The binder covered a surface of β-strands and their connecting loops on an acyltransferase from Roseomonas, a patch that mixes hydrophobic side chains with charged ones. The binder was a minibinder of 77 residues. Every structure and every effect on binding described here was computed, not measured.

Target sequence: MLVLGAQWPGGIHRPSRIVVRDGAQCLLEGDFWINEGARVTLGSGYINSGANISVSGSLTIGHDVAIAENVTIWDADGHAIEGRPTGPQPVVIGNHVWIGLNATILKGVTIGDGAVIAAGAVVTRDVPAGMLAAGVPARPVRPIEWS

Starting binder sequence: GIRVKLAILSKNDIKLRVETPGSVITIDSKDDMETSIKDGIKEAKITKGDIKVVIRIYPDTNDLEIEITELKKKKKQ

Backbone model:
């Protein structure tokens, strides 16, 4: 049931927030499109050039995360799909995650600690900790360690 | 809604670019800002055009928070 909200015209201002946790240092060279009311939380690491990150609800990135060039992260579709929840679903990226060139991470995905996303992968489902995920759609393929 | 493009070079060197349909505002952490301490939380505030930015440092967690608000006026006929 939809409740008629207090979101009528007249300037309800919902701040956007970016939180860098634990005194971490990070280098962010991609574009972050942070819609009204959205929150991004991140730790140490880097996001390379050409990254296209659009957050309408929530994106959480842990520490020691490496995001390669041209990675796309979207937590929302922008349109309704029958039989699916509308609106953003949180994207959570754990600690010590490596996301390869041109990979795409979609709404509602959790990427576990230590995982690696292969270049060009399209991640539509959670990736278990310590796994390499590859393909379109991405699937976990084997355990992996990286440094 | 509004779009925020962000370039963070380090904890102590933050460059923020805010884009709206009608403007592009840049904010540097080294700009003159109104500073205060509220309940132990260090704040730095700046308004450029219709964008307000508040930077907070939380001593318990050492988190740095950047809050961005578009200041829109109610439309009339």
């Amino acid at each position: 049931m939809l409740v008629l909200g207090a979101q009528w015209p007249g300037g309800i201002h919902r701040p956007s927030r970016i939180v860098v946790r634990d005194g971490a240092q990070c280098l962010l060279e991609g574009d972050f499109w942070i819609n009204e009311g959205a929150r991004v939380t991140l730790g140490s690491g880097y996001i390379n050039s050409g990254a296209n990150i659009s957050v309408s609800g929530s994106l959480t990135i842990g520490h020691d995360v490496a995001i390669a060039e041209n990675v796309t992260i979207w937590d929302a579709d922008g349109h309704a799909i029958e039989g699916r929840p509308t609106g953003p679903q949180p994207v959570v990226i754990g600690n010590h995650v490596w996301i390869g060139l041109n990979a795409t991470i979609l709404k509602g995905v959790t990427i576990g600690d230590g995982a690696v996303i292969a270049a060009g992968a399209v991640v539509t489902r959670d990736v278990p900790a310590g796994m390499l995920a590859a393909g379109v759609p991405a699937r976990p393929v084997r355990p992996i360690e990286w440094s | 809604g509004i779009r925020v493009k962000l370039a963070i070079l380090s904890k102590n060197d933050i460059k923020l670019r805010v884009e709206t349909p009608g403007s592009v505002i840049t904010i540097d952490s080294k700009d003159d800002m109104e500073t205060s301490i509220k309940d132990g939380i260090k704040e730095a505030k700046i308004t450029k055009g219709d964008i307000k930015v508040v930077i907070r440092i939380y001593p318990d967690t050492n988190d740095l928070e950047i809050e961005i608000t578009e200041l829109k006026k109610k439309k009339k006929q």

At the start, the binder's seventh strand ran alongside target residues Ser16 to Gly23, sharing backbone hydrogen bonds with them. Its first strand lay against target Ile18, Cys26, Leu28, Trp33 and Ile34. At each step a script made substitutions in the best design so far, called the parent, and the result was compared with that parent.

## Step 1: N62K

Binder Asn62, in the seventh strand, rested against target Asp22 and shared a backbone hydrogen bond with Gly23. With N62K, the predicted direction of binding was upward, and this design became the parent. Lys62 kept both contacts, while binder Glu70 lost a hydrogen bond to target His13. A positive charge beside the aspartate may have helped, although no salt bridge appeared.

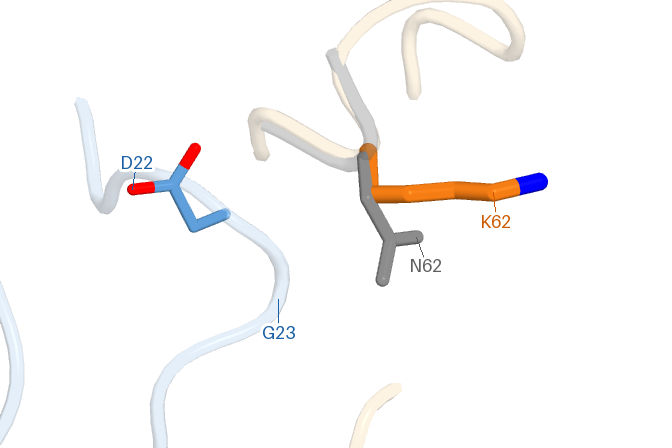
N62K near target Asp22 and Gly23, with the old side chain gray, the new one orange and target residues blue. These views use one predicted model apiece and draw its polar contacts as dashes; some don't hold up in repeat predictions, and the text doesn't count them.

## Step 2: R3E and K74E

Binder Arg3, in the first strand, formed a salt bridge with target Asp31 and lay against Trp33, while loop residue Lys74 only grazed target Trp8. Carrying R3E and K74E, the binder was predicted to attach less firmly. Glu3 lost the tryptophan contact and put a negative charge beside Asp31, and Glu74 had no lasting contact. Repulsion at position 3 was a plausible cause, though neither substitution was tried alone.

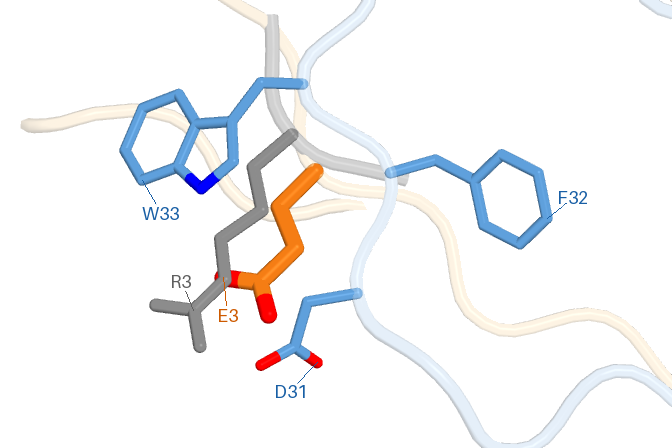
R3E with target Asp31, Phe32 and Trp33.

## Step 3: E65Y

Binder Glu65, in the seventh strand, formed a salt bridge with target Arg17 and touched Val19. With E65Y, the design was probably a weaker binder than the parent, as modelled. Tyr65 still met Val19 but had no bridge to Arg17. Binder Leu64 and Ile66 gained contacts, which apparently did not make up for the lost charge pair.

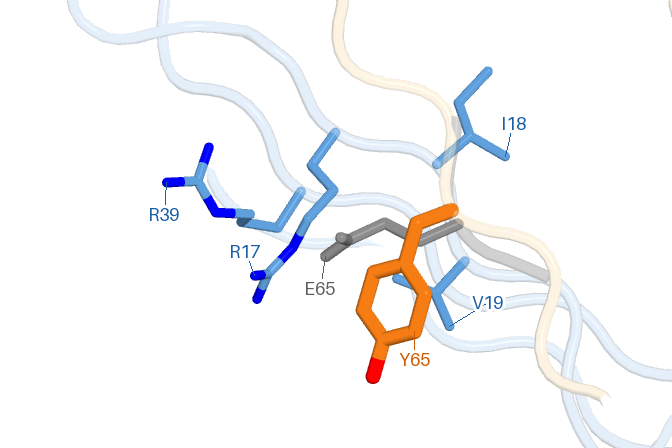
E65Y with target Arg17, Ile18, Val19 and Arg39.

## Step 4: D63N and Q77N

Binder Asp63 touched target Val19 and Arg21 and hydrogen-bonded to the backbone of Asp22, close to that residue's negative charge. The binder's terminal Gln77 touched target Leu2. When D63N and Q77N were made, predicted binding went down. Asn63 kept the contacts without the repulsion, while Asn77 let go of Leu2. The cost could have come from that release or from weaker attraction to Arg21.

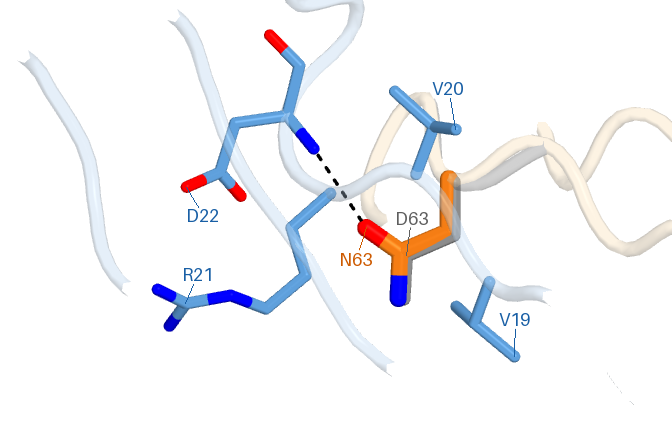
D63N with target Val19, Val20, Arg21 and Asp22.

## Step 5: E67Q

Binder Glu67, further along the seventh strand, lay against target Pro15 and Arg17 and formed a salt bridge with the arginine. For E67Q, the computed call was weakened binding relative to the parent. Gln67 touched the same residues but lost the bridge. Since glutamine is nearly the same shape as glutamate, the charge was probably what mattered.

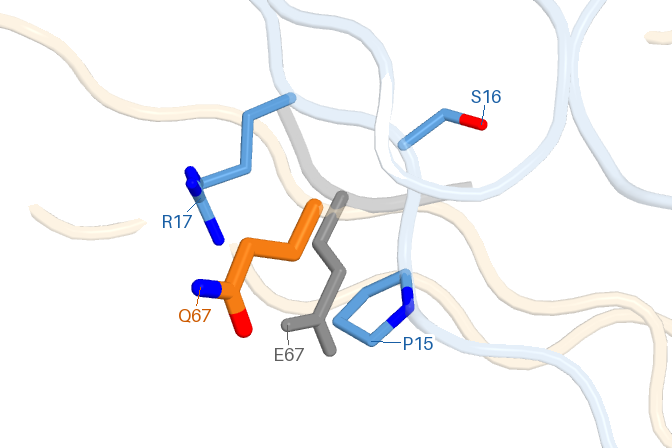
E67Q with target Pro15, Ser16 and Arg17.

## Step 6: L64G

Binder Leu64 paired its backbone with target Val20. The predicted result of taking on L64G was a large loss of binding. The model could no longer place the binder reliably, so new contacts could not be read. Glycine has no side chain and makes a backbone flexible, which may have undermined the pairing strand.

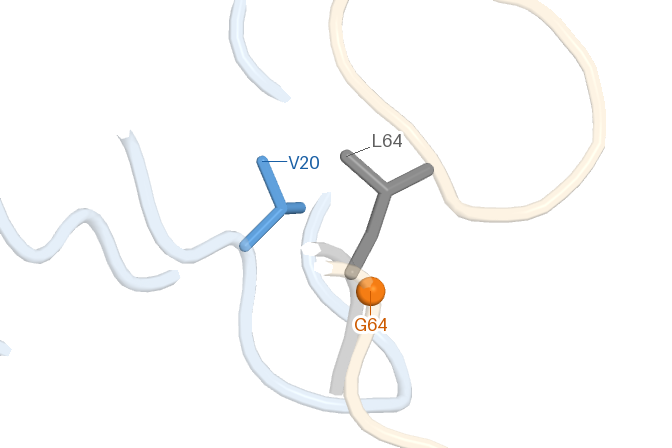
L64G with target Val20.

## Step 7: E65Q and K75A

Binder Glu65 bridged to target Arg17 and touched Val19, whereas Lys75, in the binder's tail, had no lasting contact. With E65Q and K75A, predicted binding moved downward. Gln65 still reached both residues, but held Arg17 by a neutral hydrogen bond. Ala75 stayed free, and binder Ile8 lost target Cys26. As with tyrosine, the missing charge at position 65 was the likely cause, though it was not isolated here.

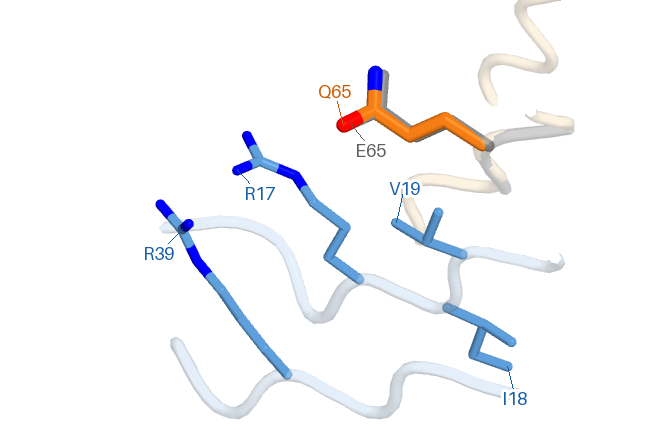
E65Q with target Arg17, Ile18, Val19 and Arg39.

## Step 8: D63Q and K75F

Binder Asp63 contacted target Val19, Arg21 and the Asp22 backbone, and binder Lys75 held nothing on the target. Carrying D63Q and K75F, the binder was expected to hold less firmly. Gln63 retained only Val19, and Phe75 found no partner. Both amides tried at position 63 came in losing pairs, which suggested, without proving it, that the acid suited the neighboring Arg21.

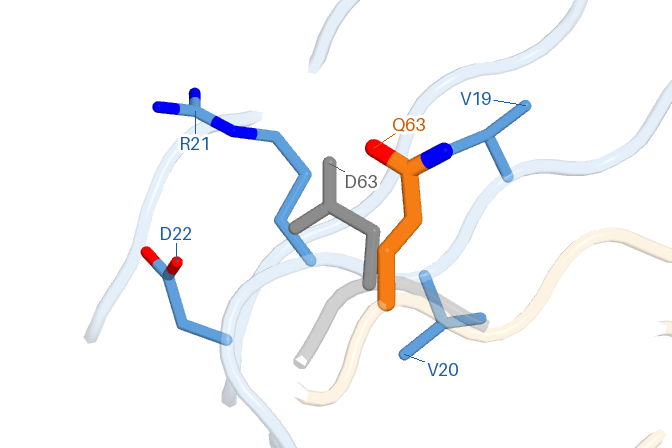
D63Q with target Val19, Val20, Arg21 and Asp22.

## Step 9: L64M

Binder Leu64 was hydrogen-bonded to target Val20 through its backbone. Carrying L64M, the design was predicted to bind about as well as the parent, which stayed in place. Met64 preserved the pairing. A hydrophobic side chain of similar size seemed to support the strand as leucine did.

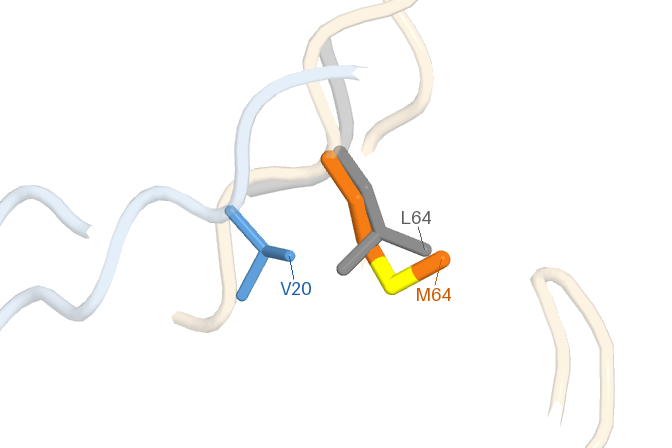
L64M with target Val20.

## Step 10: T61G and E67N

Binder Thr61, in a loop, brushed target Asp22, and binder Glu67 met target Pro15 and bridged to Arg17. Making T61G and E67N lowered predicted binding. Gly61 lost touch with the target, and the shorter, neutral Asn67 reached only Pro15. The salt bridges from binder Glu65 to target Arg17 and from binder Lys5 to target Asp31 also disappeared. Leaving Arg17 unpaired probably hurt, though the glycine may have contributed.

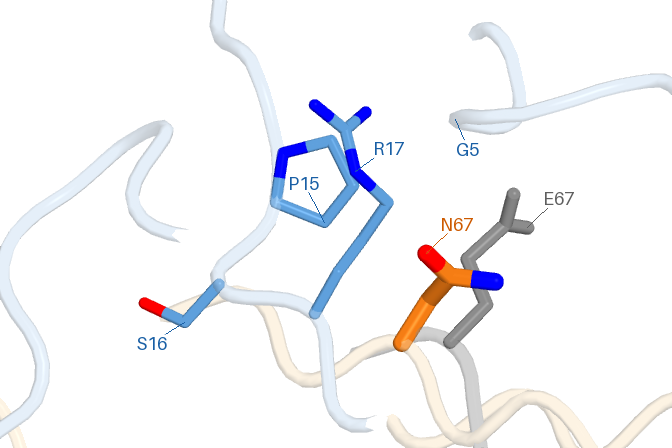
E67N with target Gly5, Pro15, Ser16 and Arg17.

## Step 11: K76V

Binder Lys76, in the tail, had no persistent contact with the target. For K76V, computed binding was essentially unchanged, and the parent was retained. Val76 was equally unengaged, which likely explained the indifference. Binder Lys5 lost its bridge to target Asp31 without evident cost.

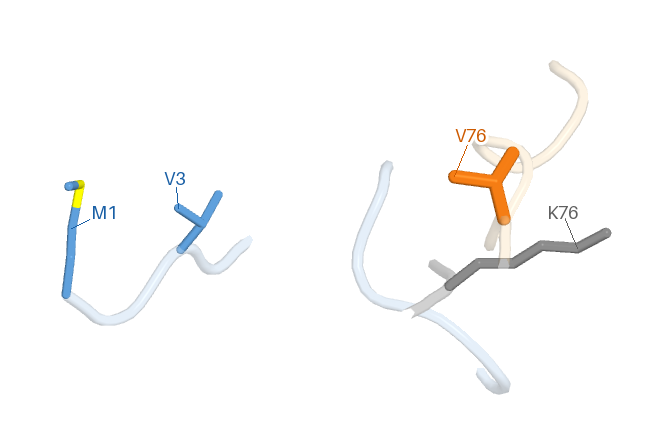
K76V with target Met1 and Val3.

## Step 12: V4A and E65K

Binder Val4 paired its backbone with target Phe32 and leaned on Ile34, and binder Glu65 engaged target Arg17 and Val19. Taking on V4A and E65K brought a large predicted loss of binding. The binder moved, and its first strand slid along the target by two residues, so that Ala4 paired with Ile34 and Leu6 with Phe32. Lys65 only skimmed target Ile18 and Val19. A smaller hydrophobic anchor and a positive charge near Arg17 could each have been responsible.

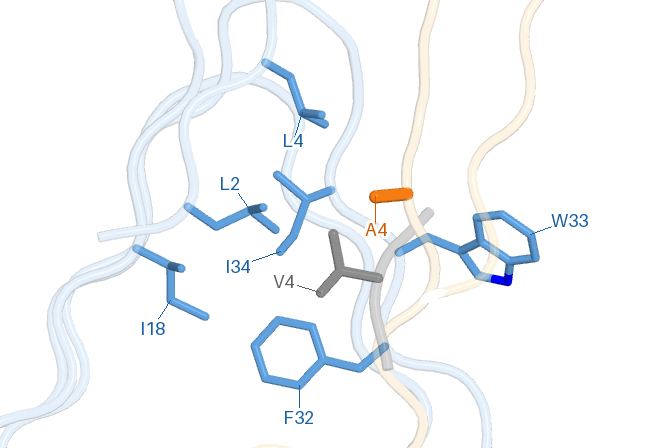
V4A with target Ile18, Phe32, Trp33 and Ile34.

## Step 13: L64I

Binder Leu64 shared backbone hydrogen bonding with target Val20. With L64I, predicted binding moved upward, giving a new parent. Ile64 kept the pairing, and binder Asp63 no longer sat close to the negative charge of target Asp22. Isoleucine branches at its β-carbon and favors strands, so it may have steadied this segment. That would fit methionine's neutral result and glycine's large loss.

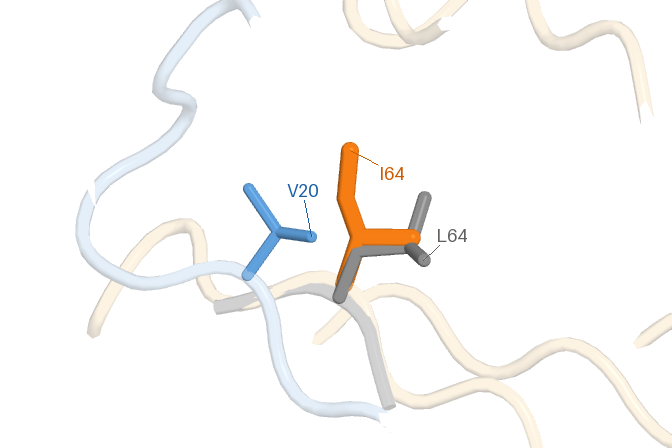
L64I with target Val20.

## Step 14: K62R and E67Y

Binder Lys62 contacted target Asp22 and Gly23, and binder Glu67 contacted target Pro15 and bridged to Arg17. Carrying K62R and E67Y, the binder was predicted to attach far less firmly. Arg62 and Tyr67 kept the same neighbors, but the salt bridge vanished, the binder changed position and its Asp63 lost target Val19. This matched the other losses on removing the acid at position 67, although the share due to Arg62 was unknown.

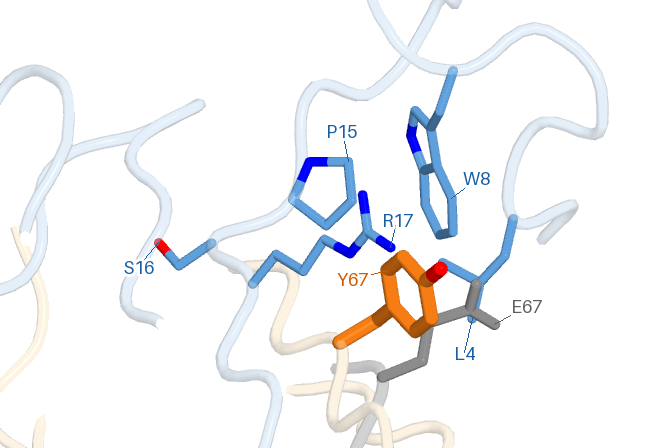
E67Y with target Pro15, Ser16 and Arg17.

## Step 15: A7K and K11Y

Binder Ala7, in the first strand, only grazed target Cys26 and Leu27, and loop residue Lys11 had no stable contact. With A7K and K11Y, the design was modelled as a stronger binder and became the parent. Lys7 reached target Glu29, and Tyr11 settled against target Gly23 and Ala24. Binder Ile8 switched its backbone partner from target Cys26 to Leu28, and binder Lys62 gained Ala24. The wider coverage probably helped, but neither substitution could be credited alone.

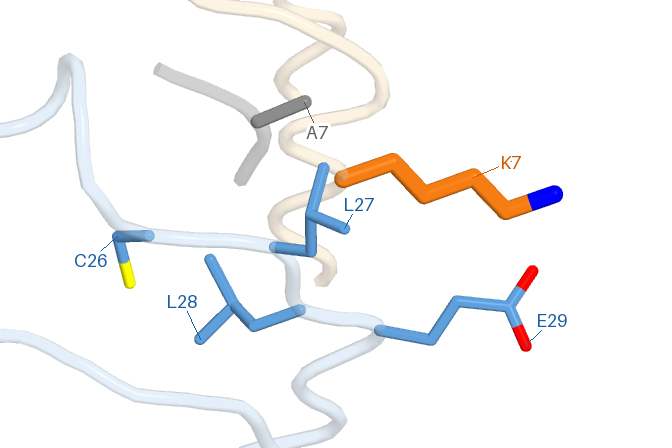
A7K with target Cys26, Leu27, Leu28 and Glu29.

## Step 16: L6M and I64L

Binder Leu6 lay against target Leu28 and paired with Gly30, while binder Ile64 both paired with and touched target Val20. When L6M and I64L were made, predicted binding fell sharply. Met6 kept its backbone bond but traded Leu28 for Ile18 and Phe32, and Leu64 kept its contacts. Binder Val4, Lys7 and Ile8 lost target Ile18, Glu29 and Val20, respectively. Disturbed hydrophobic packing may have added to the cost of undoing L64I.

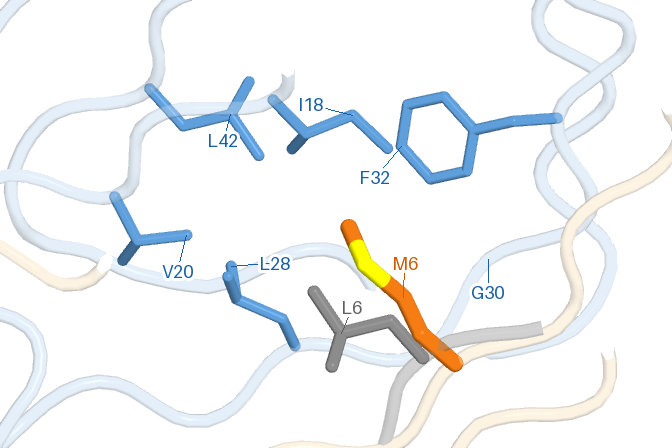
L6M with target Ile18, Val20, Leu28, Gly30 and Phe32.

## Step 17: I2V and K72L

Binder Ile2 paired its backbone with target Ile34, and loop residue Lys72 lightly touched target His13 and Glu36. For I2V with K72L, the computed call was improved binding, and both were carried forward. Val2 kept the pairing. Leu72 nestled among target Val3, Gly10, Gly11 and His13 and formed a backbone hydrogen bond with Gly11. Binder Ile68, Thr69 and Glu70 gained contacts with target Ser16, Ile12 and His13, respectively. Leucine plausibly anchored this end against a largely uncharged loop, though it was not tested alone.

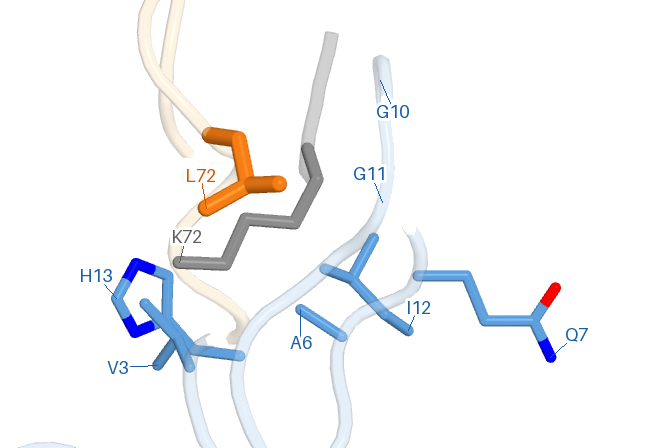
K72L with target Val3, Gly10, Gly11, Ile12 and His13.

## Step 18: K7A and I8A

Binder Lys7 now only brushed target Leu28 and Glu29, whereas binder Ile8 sat against target Val20, Cys26 and Leu28 and paired with the Leu28 backbone. The predicted result of K7A and I8A was a large loss of binding. Ala8 kept just a faint contact with Cys26. The strand slipped, with Ala7 taking over the Leu28 pairing and binder Leu6 losing its bond to target Gly30. Removing the bulky isoleucine was the likelier cause, but the substitutions were not separated.

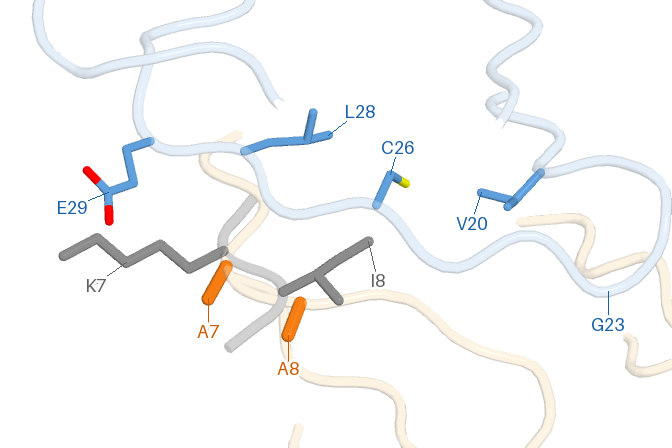
I8A and K7A with target Val20, Cys26, Leu28 and Glu29.

## Step 19: K62L

Binder Lys62 touched target Asp22 and Ala24 and paired with Gly23. With K62L, the predicted direction of binding was downward. Leu62 kept Gly23 and Ala24 but lost Asp22. Since lysine had also outperformed asparagine, its positive charge probably suited this acidic spot.

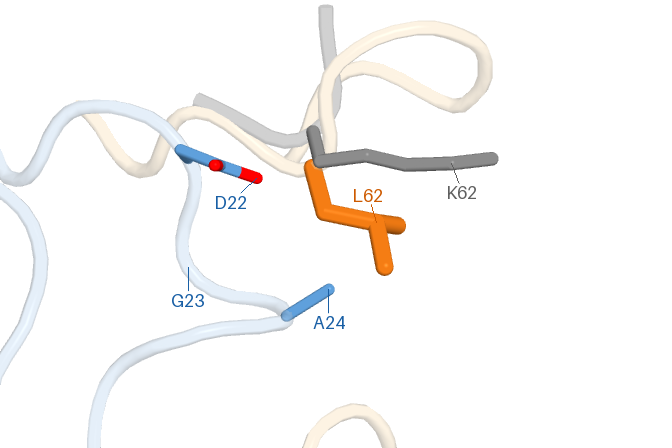
K62L with target Asp22, Gly23 and Ala24.

## The final design

The best design overall came from step 17 and carried I2V, A7K, K11Y, N62K, L64I and K72L. It was predicted to bind far better than the starting design, with a confidently modelled interface.

Final binder sequence: GVRVKLKILSYNDIKLRVETPGSVITIDSKDDMETSIKDGIKEAKITKGDIKVVIRIYPDTKDIEIEITELLKKKKQ

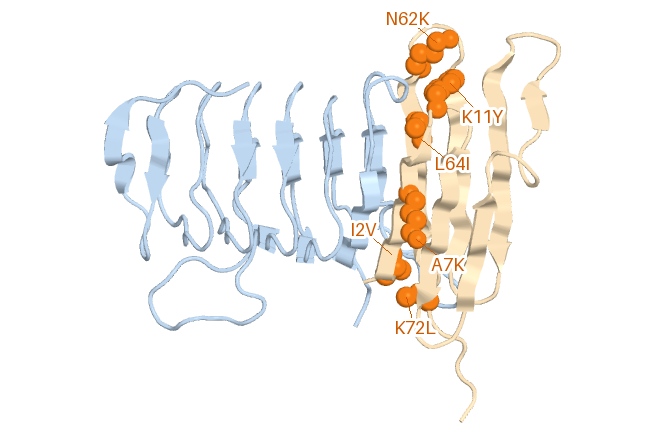
The whole final complex, with the target pale blue, the binder pale orange and the side chains that differ from the start as orange spheres.

The predictions favored a binder that paired backbones with two stretches of the target, Gly11 to Gly23 and Leu28 to Ile34. Hydrophobic side chains at binder Val4, Leu6 and Ile8 covered target Ile18, Val20, Leu28, Phe32 and Ile34, and isoleucine was the best residue tried at binder position 64. Binder Tyr11 and Leu72 extended the interface onto target loops, though each arrived with another substitution, as did Lys7.

The predictions also favored complementary charges. Acids at binder positions 65 and 67 suited target Arg17, although only Glu65 still bridged to it in the final model. Binder Lys62 suited target Asp22, and, on less direct evidence, binder Asp63 suited target Arg21 and binder Arg3 suited target Asp31. Tail position 76 tolerated valine without gain. The changes to avoid, by these predictions, were neutralizing or reversing those charges, putting glycine at position 64, and shrinking or reshaping the hydrophobic side chains of the first strand at positions 4, 6 and 8.